Client: My target is an antitoxin SocA-like Panacea domain-containing protein from unclassified Candidatus Kentron, possibly just one domain of it. The binder is a nanobody.

Target sequence: MNRIIEDCLELLDGVSSSIRLKRGTVVSAEIMQSAYFLGWIHGFVTSNVVWRCMYKFDKPTMGFTIDGVLNSYFGEDADEKIERIESLLSNQNPEFLEGLDKGKVVADVIAGEIPERHPIVNAARKKLREWGHDPDARENTGRFFGVLVKVSLEDYFAPDWHKKSINIE

Starting nanobody: QVQLVESGGGLVQAGGTLKLSCAASGSSISDYFLAWYRQAPGKQRELVASINRNGNTEYADSVKGRFTISKDNAENTLYLRMNSLKPEDTAVYYCKAFRNSLVEFAEYWGQGTQVTVSS

A model of the two together, with the target as the first chain:
Amino acid sequence: MNRIIEDCLELLDGVSSSIRLKRGTVVSAEIMQSAYFLGWIHGFVTSNVVWRCMYKFDKPTMGFTIDGVLNSYFGEDADEKIERIESLLSNQNPEFLEGLDKGKVVADVIAGEIPERHPIVNAARKKLREWGHDPDARENTGRFFGVLVKVSLEDYFAPDWHKKSINIE
Amino acid sequence: QVQLVESGGGLVQAGGTLKLSCAASGSSISDYFLAWYRQAPGKQRELVASINRNGNTEYADSVKGRFTISKDNAENTLYLRMNSLKPEDTAVYYCKAFRNSLVEFAEYWGQGTQVTVSS
Repeated sequence: MNRIIEDCLELLDGVSSSIRLKRGTVVSAEIMQSAYFLGWIHGFVTSNVVWRCMYKFDKPTMGFTIDGVLNSYFGEDADEKIERIESLLSNQNPEFLEGLDKGKVVADVIAGEIPERHPIVNAARKKLREWGHDPDARENTGRFFGVLVKVSLEDYFAPDWHKKSINIE
Repeated sequence: QVQLVESGGGLVQAGGTLKLSCAASGSSISDYFLAWYRQAPGKQRELVASINRNGNTEYADSVKGRFTISKDNAENTLYLRMNSLKPEDTAVYYCKAFRNSLVEFAEYWGQGTQVTVSS
């Protein structure tokens, strides 16, 4: 359980390092409160834990592991962020659900479970090809992952991202 | 929901070959992570082989090079070809279908088929 939590946190740290949201600075409070970001984190953590644990742990144990990752990731803010995630999910917030879907896709791809028709998979492959890399070559797996994080998370938080929707709740 | 039914088990001499089938109904196997497990008397159920939605396979070390997992989406059937069978391969073999969804994960098991390998 603790090793799985640590591994998931290392992946999230690698995700942050591959996008400019955390290069030399912390992710902004506005982004951390946004419905899209909370959805992305929740979808990523949930799916990543499920793929890692499906051979070893029952459903309640996976739930505790997911909670452990979220508590460690959000730190002192964890109770507030988890309560907000629960509210956004209960209300079926559309930005949360969009983030949830895309965060899940990134975790699925890490697990080797690529949803071949998903728009962010298509977008990431297109960008990788434009940069001169074959997205199907094994030596480009890390680049593909990095581009997936970019198209699913970094690109959403371009300038003026606030104007797309109301995500303060 | 998917229903799974295993077949193809039986008694075989050491060194022999068997092909197990797992027929699925109610849903397409193309949507699932699929696996074979086995359980020998008095032992825990163990993973034998798996095949993901993209066709990527994994094998337990004890069966690598001897067993082959495959699927046929058109026939909605998962297979396990077992070559060079050993007495220690004697077990009940189960197929499993697994889906990791946004709402919840779901797993489905077949009833099992007996494989017995004699000396």

Where do they meet?

Consultant: The site spans target helix residues, including V50, W51, M54 and K104, and loop residues Y55 and G112 to E116. Numbering is sequential along each chain, with no antibody scheme. All structures and outcomes here are computed, so experiments might show something different.

Client: What does the step S50M+F105E do?

Consultant: It gives a poorer predicted binder, with no reliable pose. In the starting nanobody, CDR2's S50 grazes target Y55, while CDR3's F105 rests on target V50, K59 and M62. A charge may suit that largely nonpolar patch badly, but either replacement could be responsible.

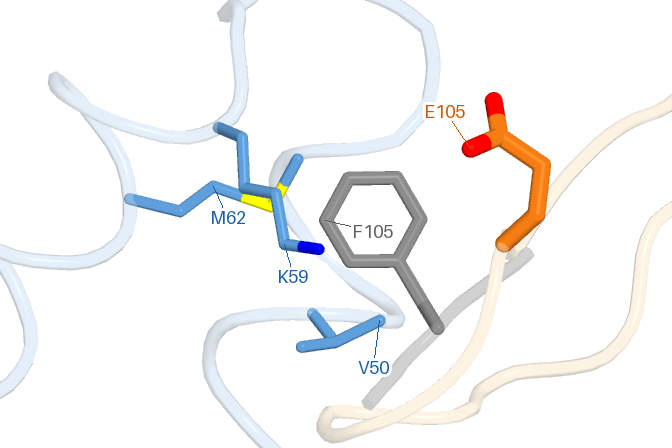
F105E overlaid on the earlier pose, with the old side chain gray, the new one orange, and target V50, K59 and M62 blue. Each close-up shows one of several predicted models, with close polar atoms joined by dashes; the text counts only contacts that most of the models share.

Client: And N100Y, in CDR3?

Consultant: It is predicted to diminish binding. N100 hydrogen-bonds to target S47, lies against V50 and W51, and bonds through its backbone to K104. Tyrosine may be too bulky there, though its placement is uncertain.

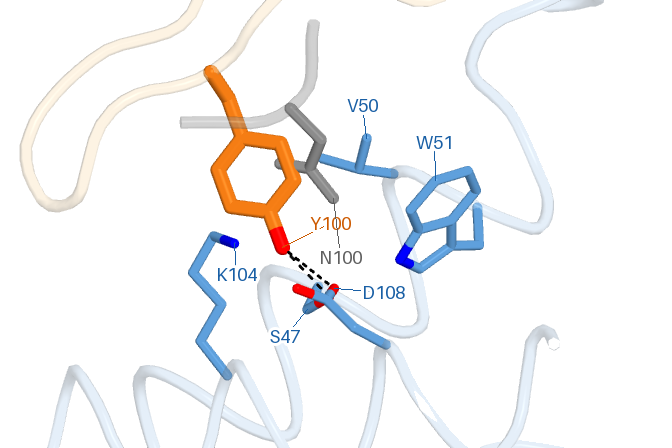
N100Y with target S47, V50, W51 and K104.

Client: What about S101G, next door?

Consultant: This is a better predicted binder and becomes the current lead. Serine and glycine both only brush target K104, and the binder's L102 loses its packing there. The contacts don't explain the gain; perhaps glycine lets the loop bend more comfortably.

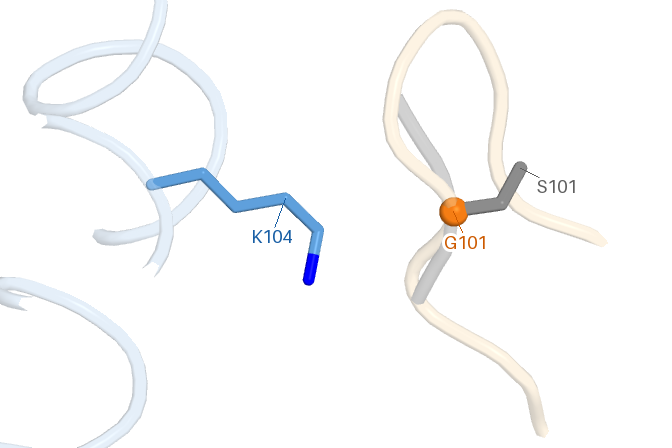
S101G beside target K104.

Client: How does N100H fare?

Consultant: Predicted binding diminishes sharply, and no dependable pose emerges. Histidine can form hydrogen bonds, but its ring probably cannot copy the small amide's fit among target S47, V50 and W51.

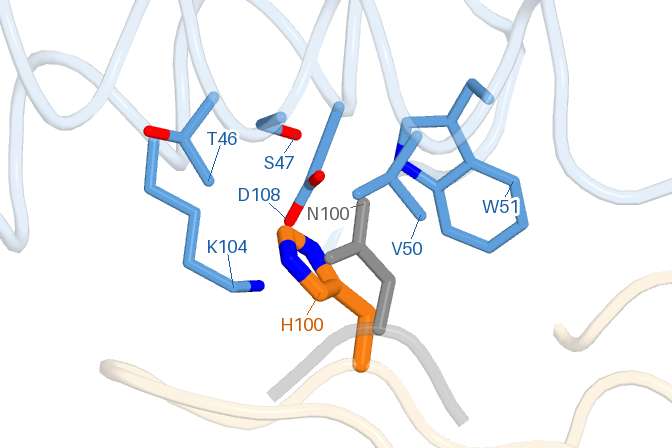
N100H among target S47, V50, W51 and K104.

Client: What happens with N54G+N100F?

Consultant: It is a far poorer predicted binder, without a trustworthy pose. Glycine removes the CDR2 amide that bonds to target E116 and the I114 backbone, while phenylalanine's ring cannot replace the bond to target S47. Their effects can't be separated.

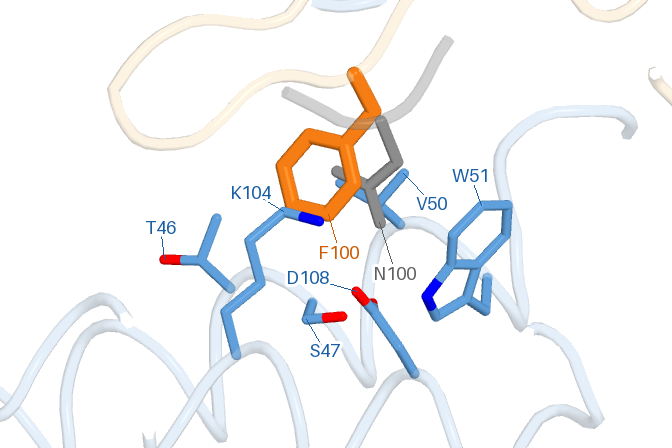
N100F with target S47, V50, W51 and K104.

Client: And R53N+N56Q, in CDR2?

Consultant: The pair is predicted to diminish binding. R53 only skims target E113, as N56 does target G112, and the variant's placement is unresolved. Losing a positive charge near a glutamate might matter, but such light contacts settle little.

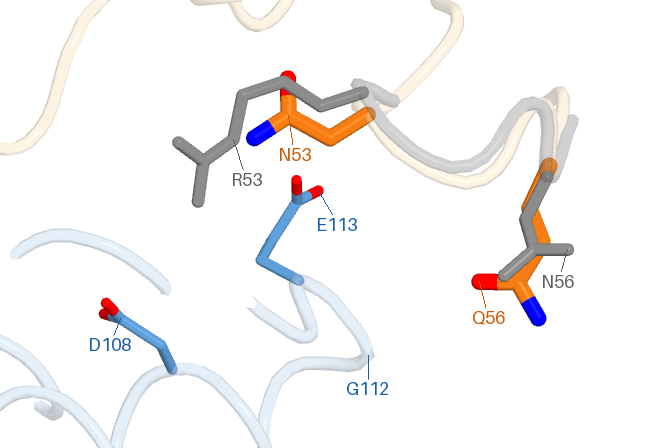
R53N+N56Q near target D108, G112 and E113.

Client: What comes of F98Q+L102F?

Consultant: A much poorer predicted binder, with no clear pose. In CDR3, F98 covers target V50, W51 and M54, and L102 meets target L100 and D101. Glutamine may sacrifice hydrophobic packing, phenylalanine may crowd its neighbours, or both.

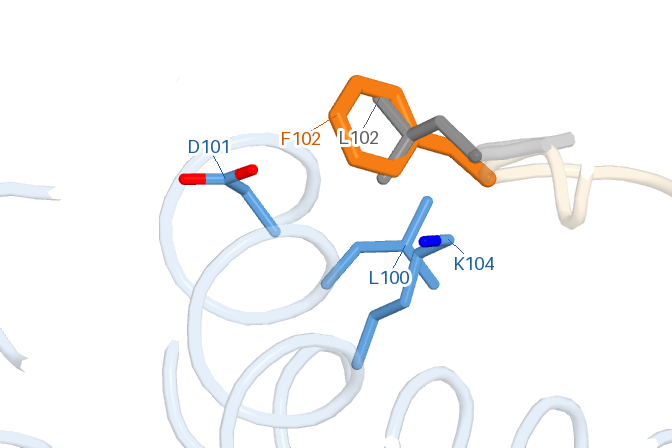
L102F with target L100, D101 and K104.

Client: How about N52K?

Consultant: It is predicted to diminish binding greatly. CDR2's N52 bonds to the target's G112 backbone and leans on E113. Lysine has no settled placement; despite its complementary charge, it is probably too long to keep that backbone bond.

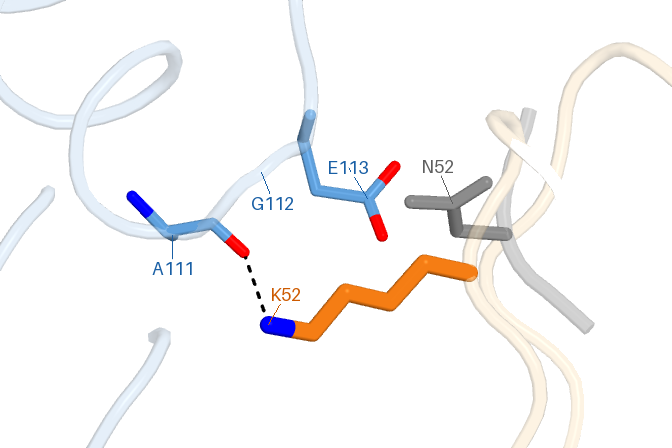
N52K beside target A111, G112 and E113.

Client: And N54R?

Consultant: That makes a far poorer predicted binder, whose pose is uncertain. N54's bonds to target E116 and the I114 backbone seem to depend on a short amide's geometry, which attraction to a glutamate may not replace.

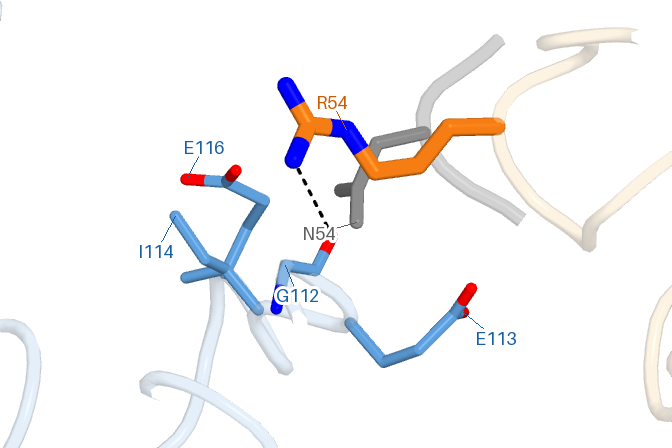
N54R with target E113, I114 and E116.

Client: What does L102I do?

Consultant: Predicted binding diminishes. Leucine contacts target L100 and D101; isoleucine keeps L100 but trades D101 for K104. Since they are the same size, branching nearer the backbone presumably fits less well.

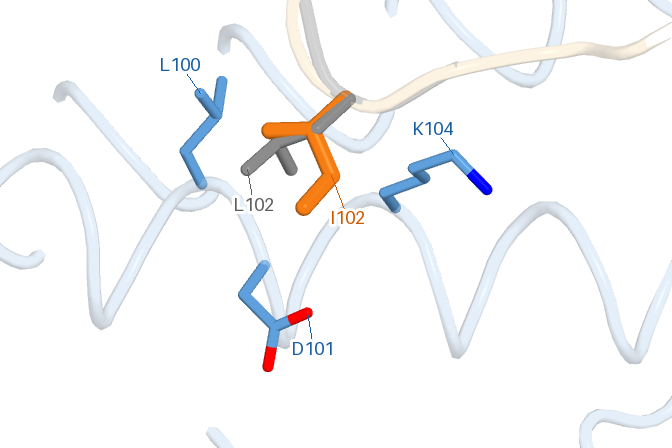
L102I against target L100, D101 and K104.

Client: And the step N100G+F105Y?

Consultant: It is a much poorer predicted binder and cannot be placed reliably. Glycine removes the side chain that meets target S47, V50 and W51. Tyrosine adds a hydroxyl to the ring lying on target V50, K59 and M62. The single replacements of N100 make that position a suspect, but this pair isolates neither.

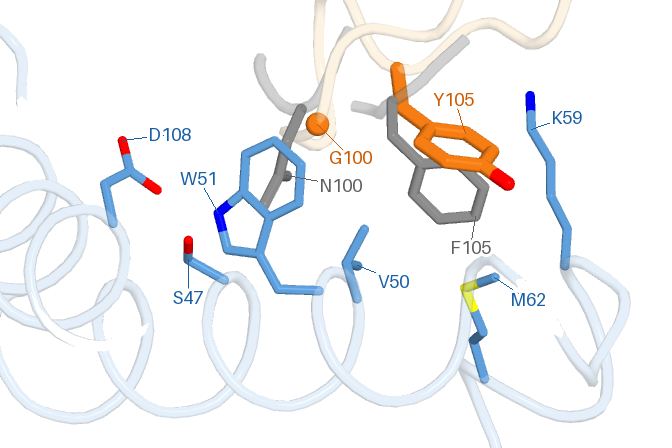
N100G+F105Y overlaid on the earlier pose, with target S47, V50, W51, K59 and M62.

Client: What about F33Q, in CDR1?

Consultant: Predicted binding is about unchanged, so the current lead stays. F33 rests on target W51, M54 and Y55; glutamine keeps M54 and hydrogen-bonds to Y55. The binder's S50 gains packing on Y55, while its N54 swaps bonds to target I114 and E116 for one to the G112 backbone. Gains and losses may cancel.

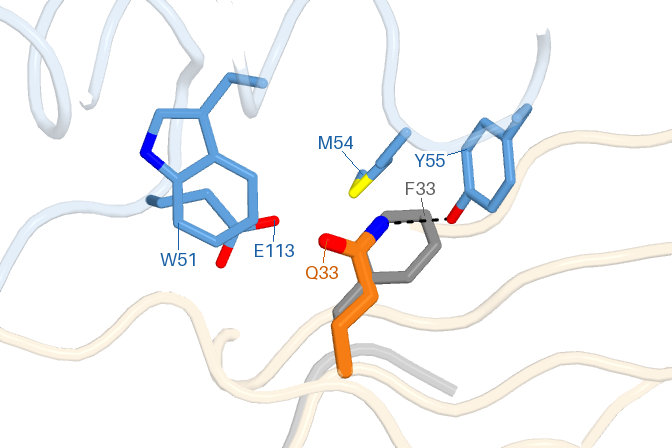
F33Q with target W51, M54, Y55 and E113.

Client: How does F105V fare?

Consultant: It is predicted to boost binding and joins S101G in the current lead. Valine keeps the packing on target V50 and a backbone bond to K59, but gives up packing on K59 and M62. The binder's R53 gains a bond to the target's E113 backbone, and its L102 regains target K104. A compact nonpolar group may let the whole interface settle better.

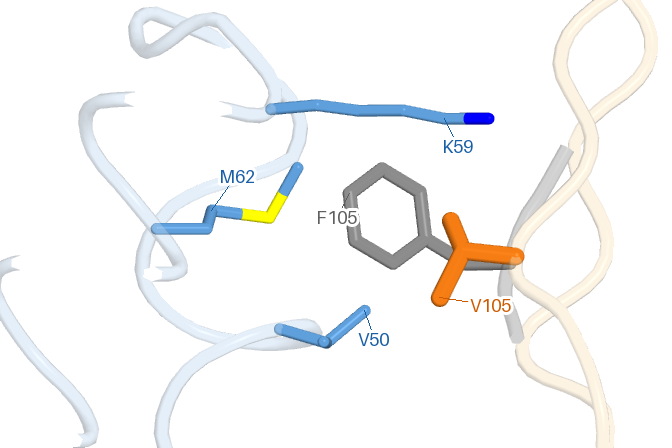
F105V beside target V50, K59 and M62.

Client: And V103L?

Consultant: The result is a better predicted binder, so this replacement is carried forward. CDR3's V103 has no consistent target contact, whereas leucine just reaches target L89 and L100. Extra hydrophobic reach may help, though the touch is light and the binder's L102 loses target K104 again.

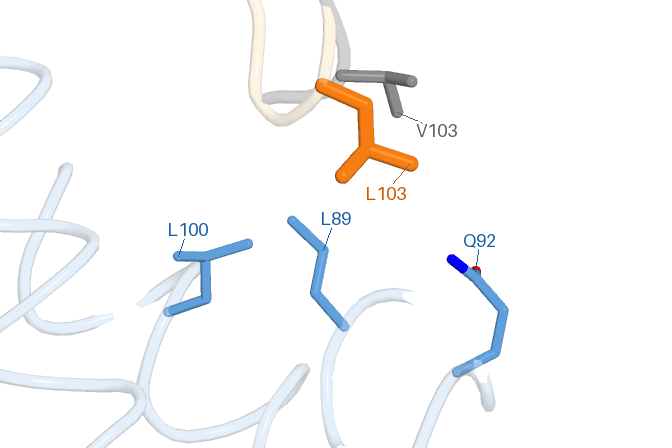
V103L near target L89, Q92 and L100.

Client: What does F33I do?

Consultant: It is predicted to diminish binding. In the current lead, F33 lies on target M54 and Y55; isoleucine meets W51, M54 and E113. The binder's S50 gains packing and a bond with target Y55, and its N52 bonds to E113, but its N54 loses I114 packing and the E116 bond. Those losses, with position 33 leaving Y55, may outweigh the gains.

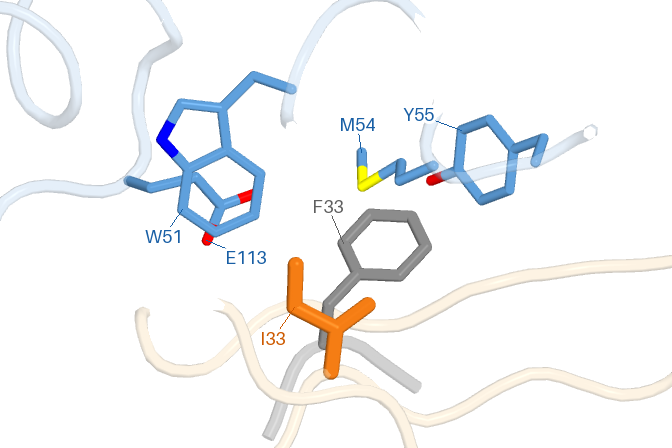
F33I with target W51, M54, Y55 and E113.

Client: What about F33R+K96R?

Consultant: Together they are predicted to boost binding, and both enter the current lead. R33 keeps the packing on target M54, hydrogen-bonds to Y55 and forms a salt bridge with E113. CDR3's R96 bonds to the target's M54 backbone, as lysine does. The binder's S50 and E58 gain bonds to Y55, and its R53 settles against E113. Arginine's nonpolar stem and charged tip plausibly suit the mixed surface facing position 33, but neither replacement is tested alone.

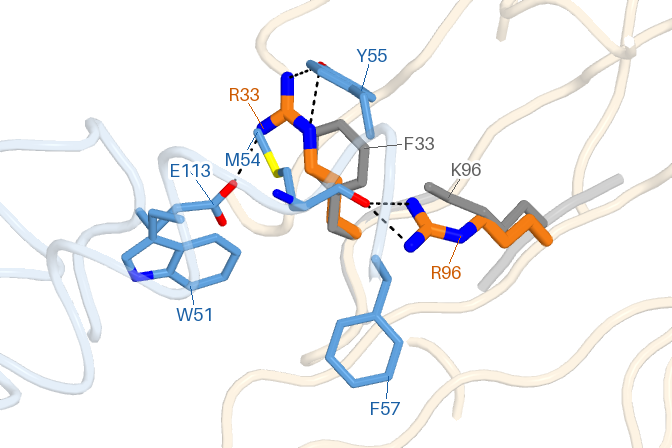
F33R+K96R with target M54, Y55, F57 and E113.

Client: And N52D?

Consultant: It is a poorer predicted binder. Asparagine donates a hydrogen bond to the target's G112 backbone; aspartate lacks that donor and puts a negative charge beside target E113, probably causing repulsion. The binder's R53 trades E113 packing for a bond to that residue's backbone, its S50 loses the Y55 bond, and its N54 loses I114 packing.

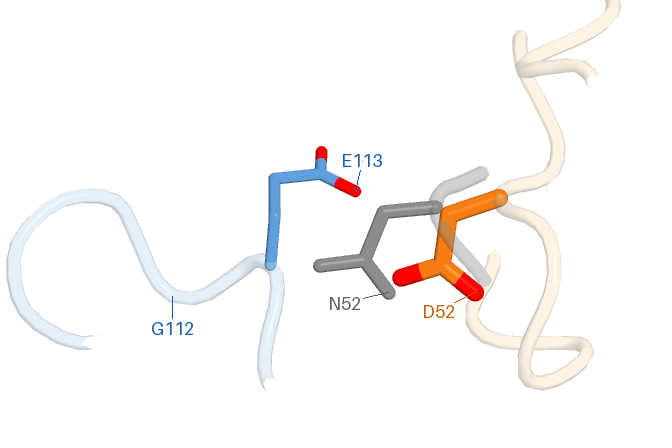
N52D beside target G112 and E113.

Client: Which design is best overall?

Consultant: The one carrying F33R+K96R+S101G+V103L+F105V, a far better predicted binder than the start, with a confidently modelled interface.

Final sequence: QVQLVESGGGLVQAGGTLKLSCAASGSSISDYRLAWYRQAPGKQRELVASINRNGNTEYADSVKGRFTISKDNAENTLYLRMNSLKPEDTAVYYCRAFRNGLLEVAEYWGQGTQVTVSS

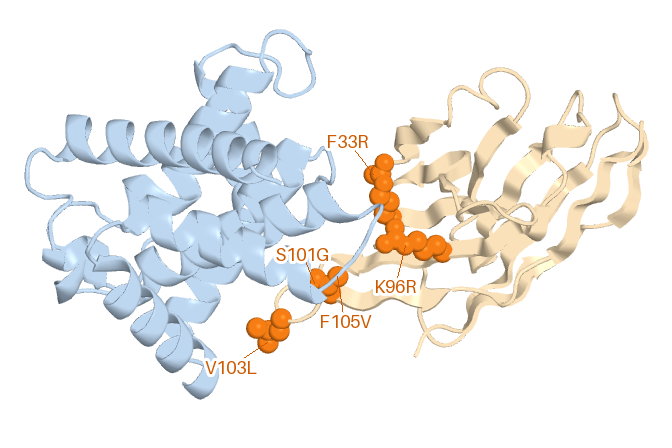
The final complex, with the target pale blue, the binder pale orange and side chains that differ from the start as orange spheres.

Client: So what does this target want from a binder?

Consultant: The predictions favor short, neutral amides at binder positions 52, 54 and 100: the first two bond to the target's G112 to E116 loop, and the third to target S47. They also favor a nonpolar CDR3 face, with F98 over target V50, W51, M54 and F57, leucines at 102 and 103 near target L100, and a compact valine at 105, alongside glycine at 101.

Arginines at binder positions 33 and 96 are favored as a pair, engaging target M54, Y55 and E113, while the binder's Y37, L47, S50 and E58 also gather around Y55.

The predictions argue against rings or long charged side chains in place of those asparagines, an acid at binder position 52 beside target E113, and isoleucine at binder position 33 or 102.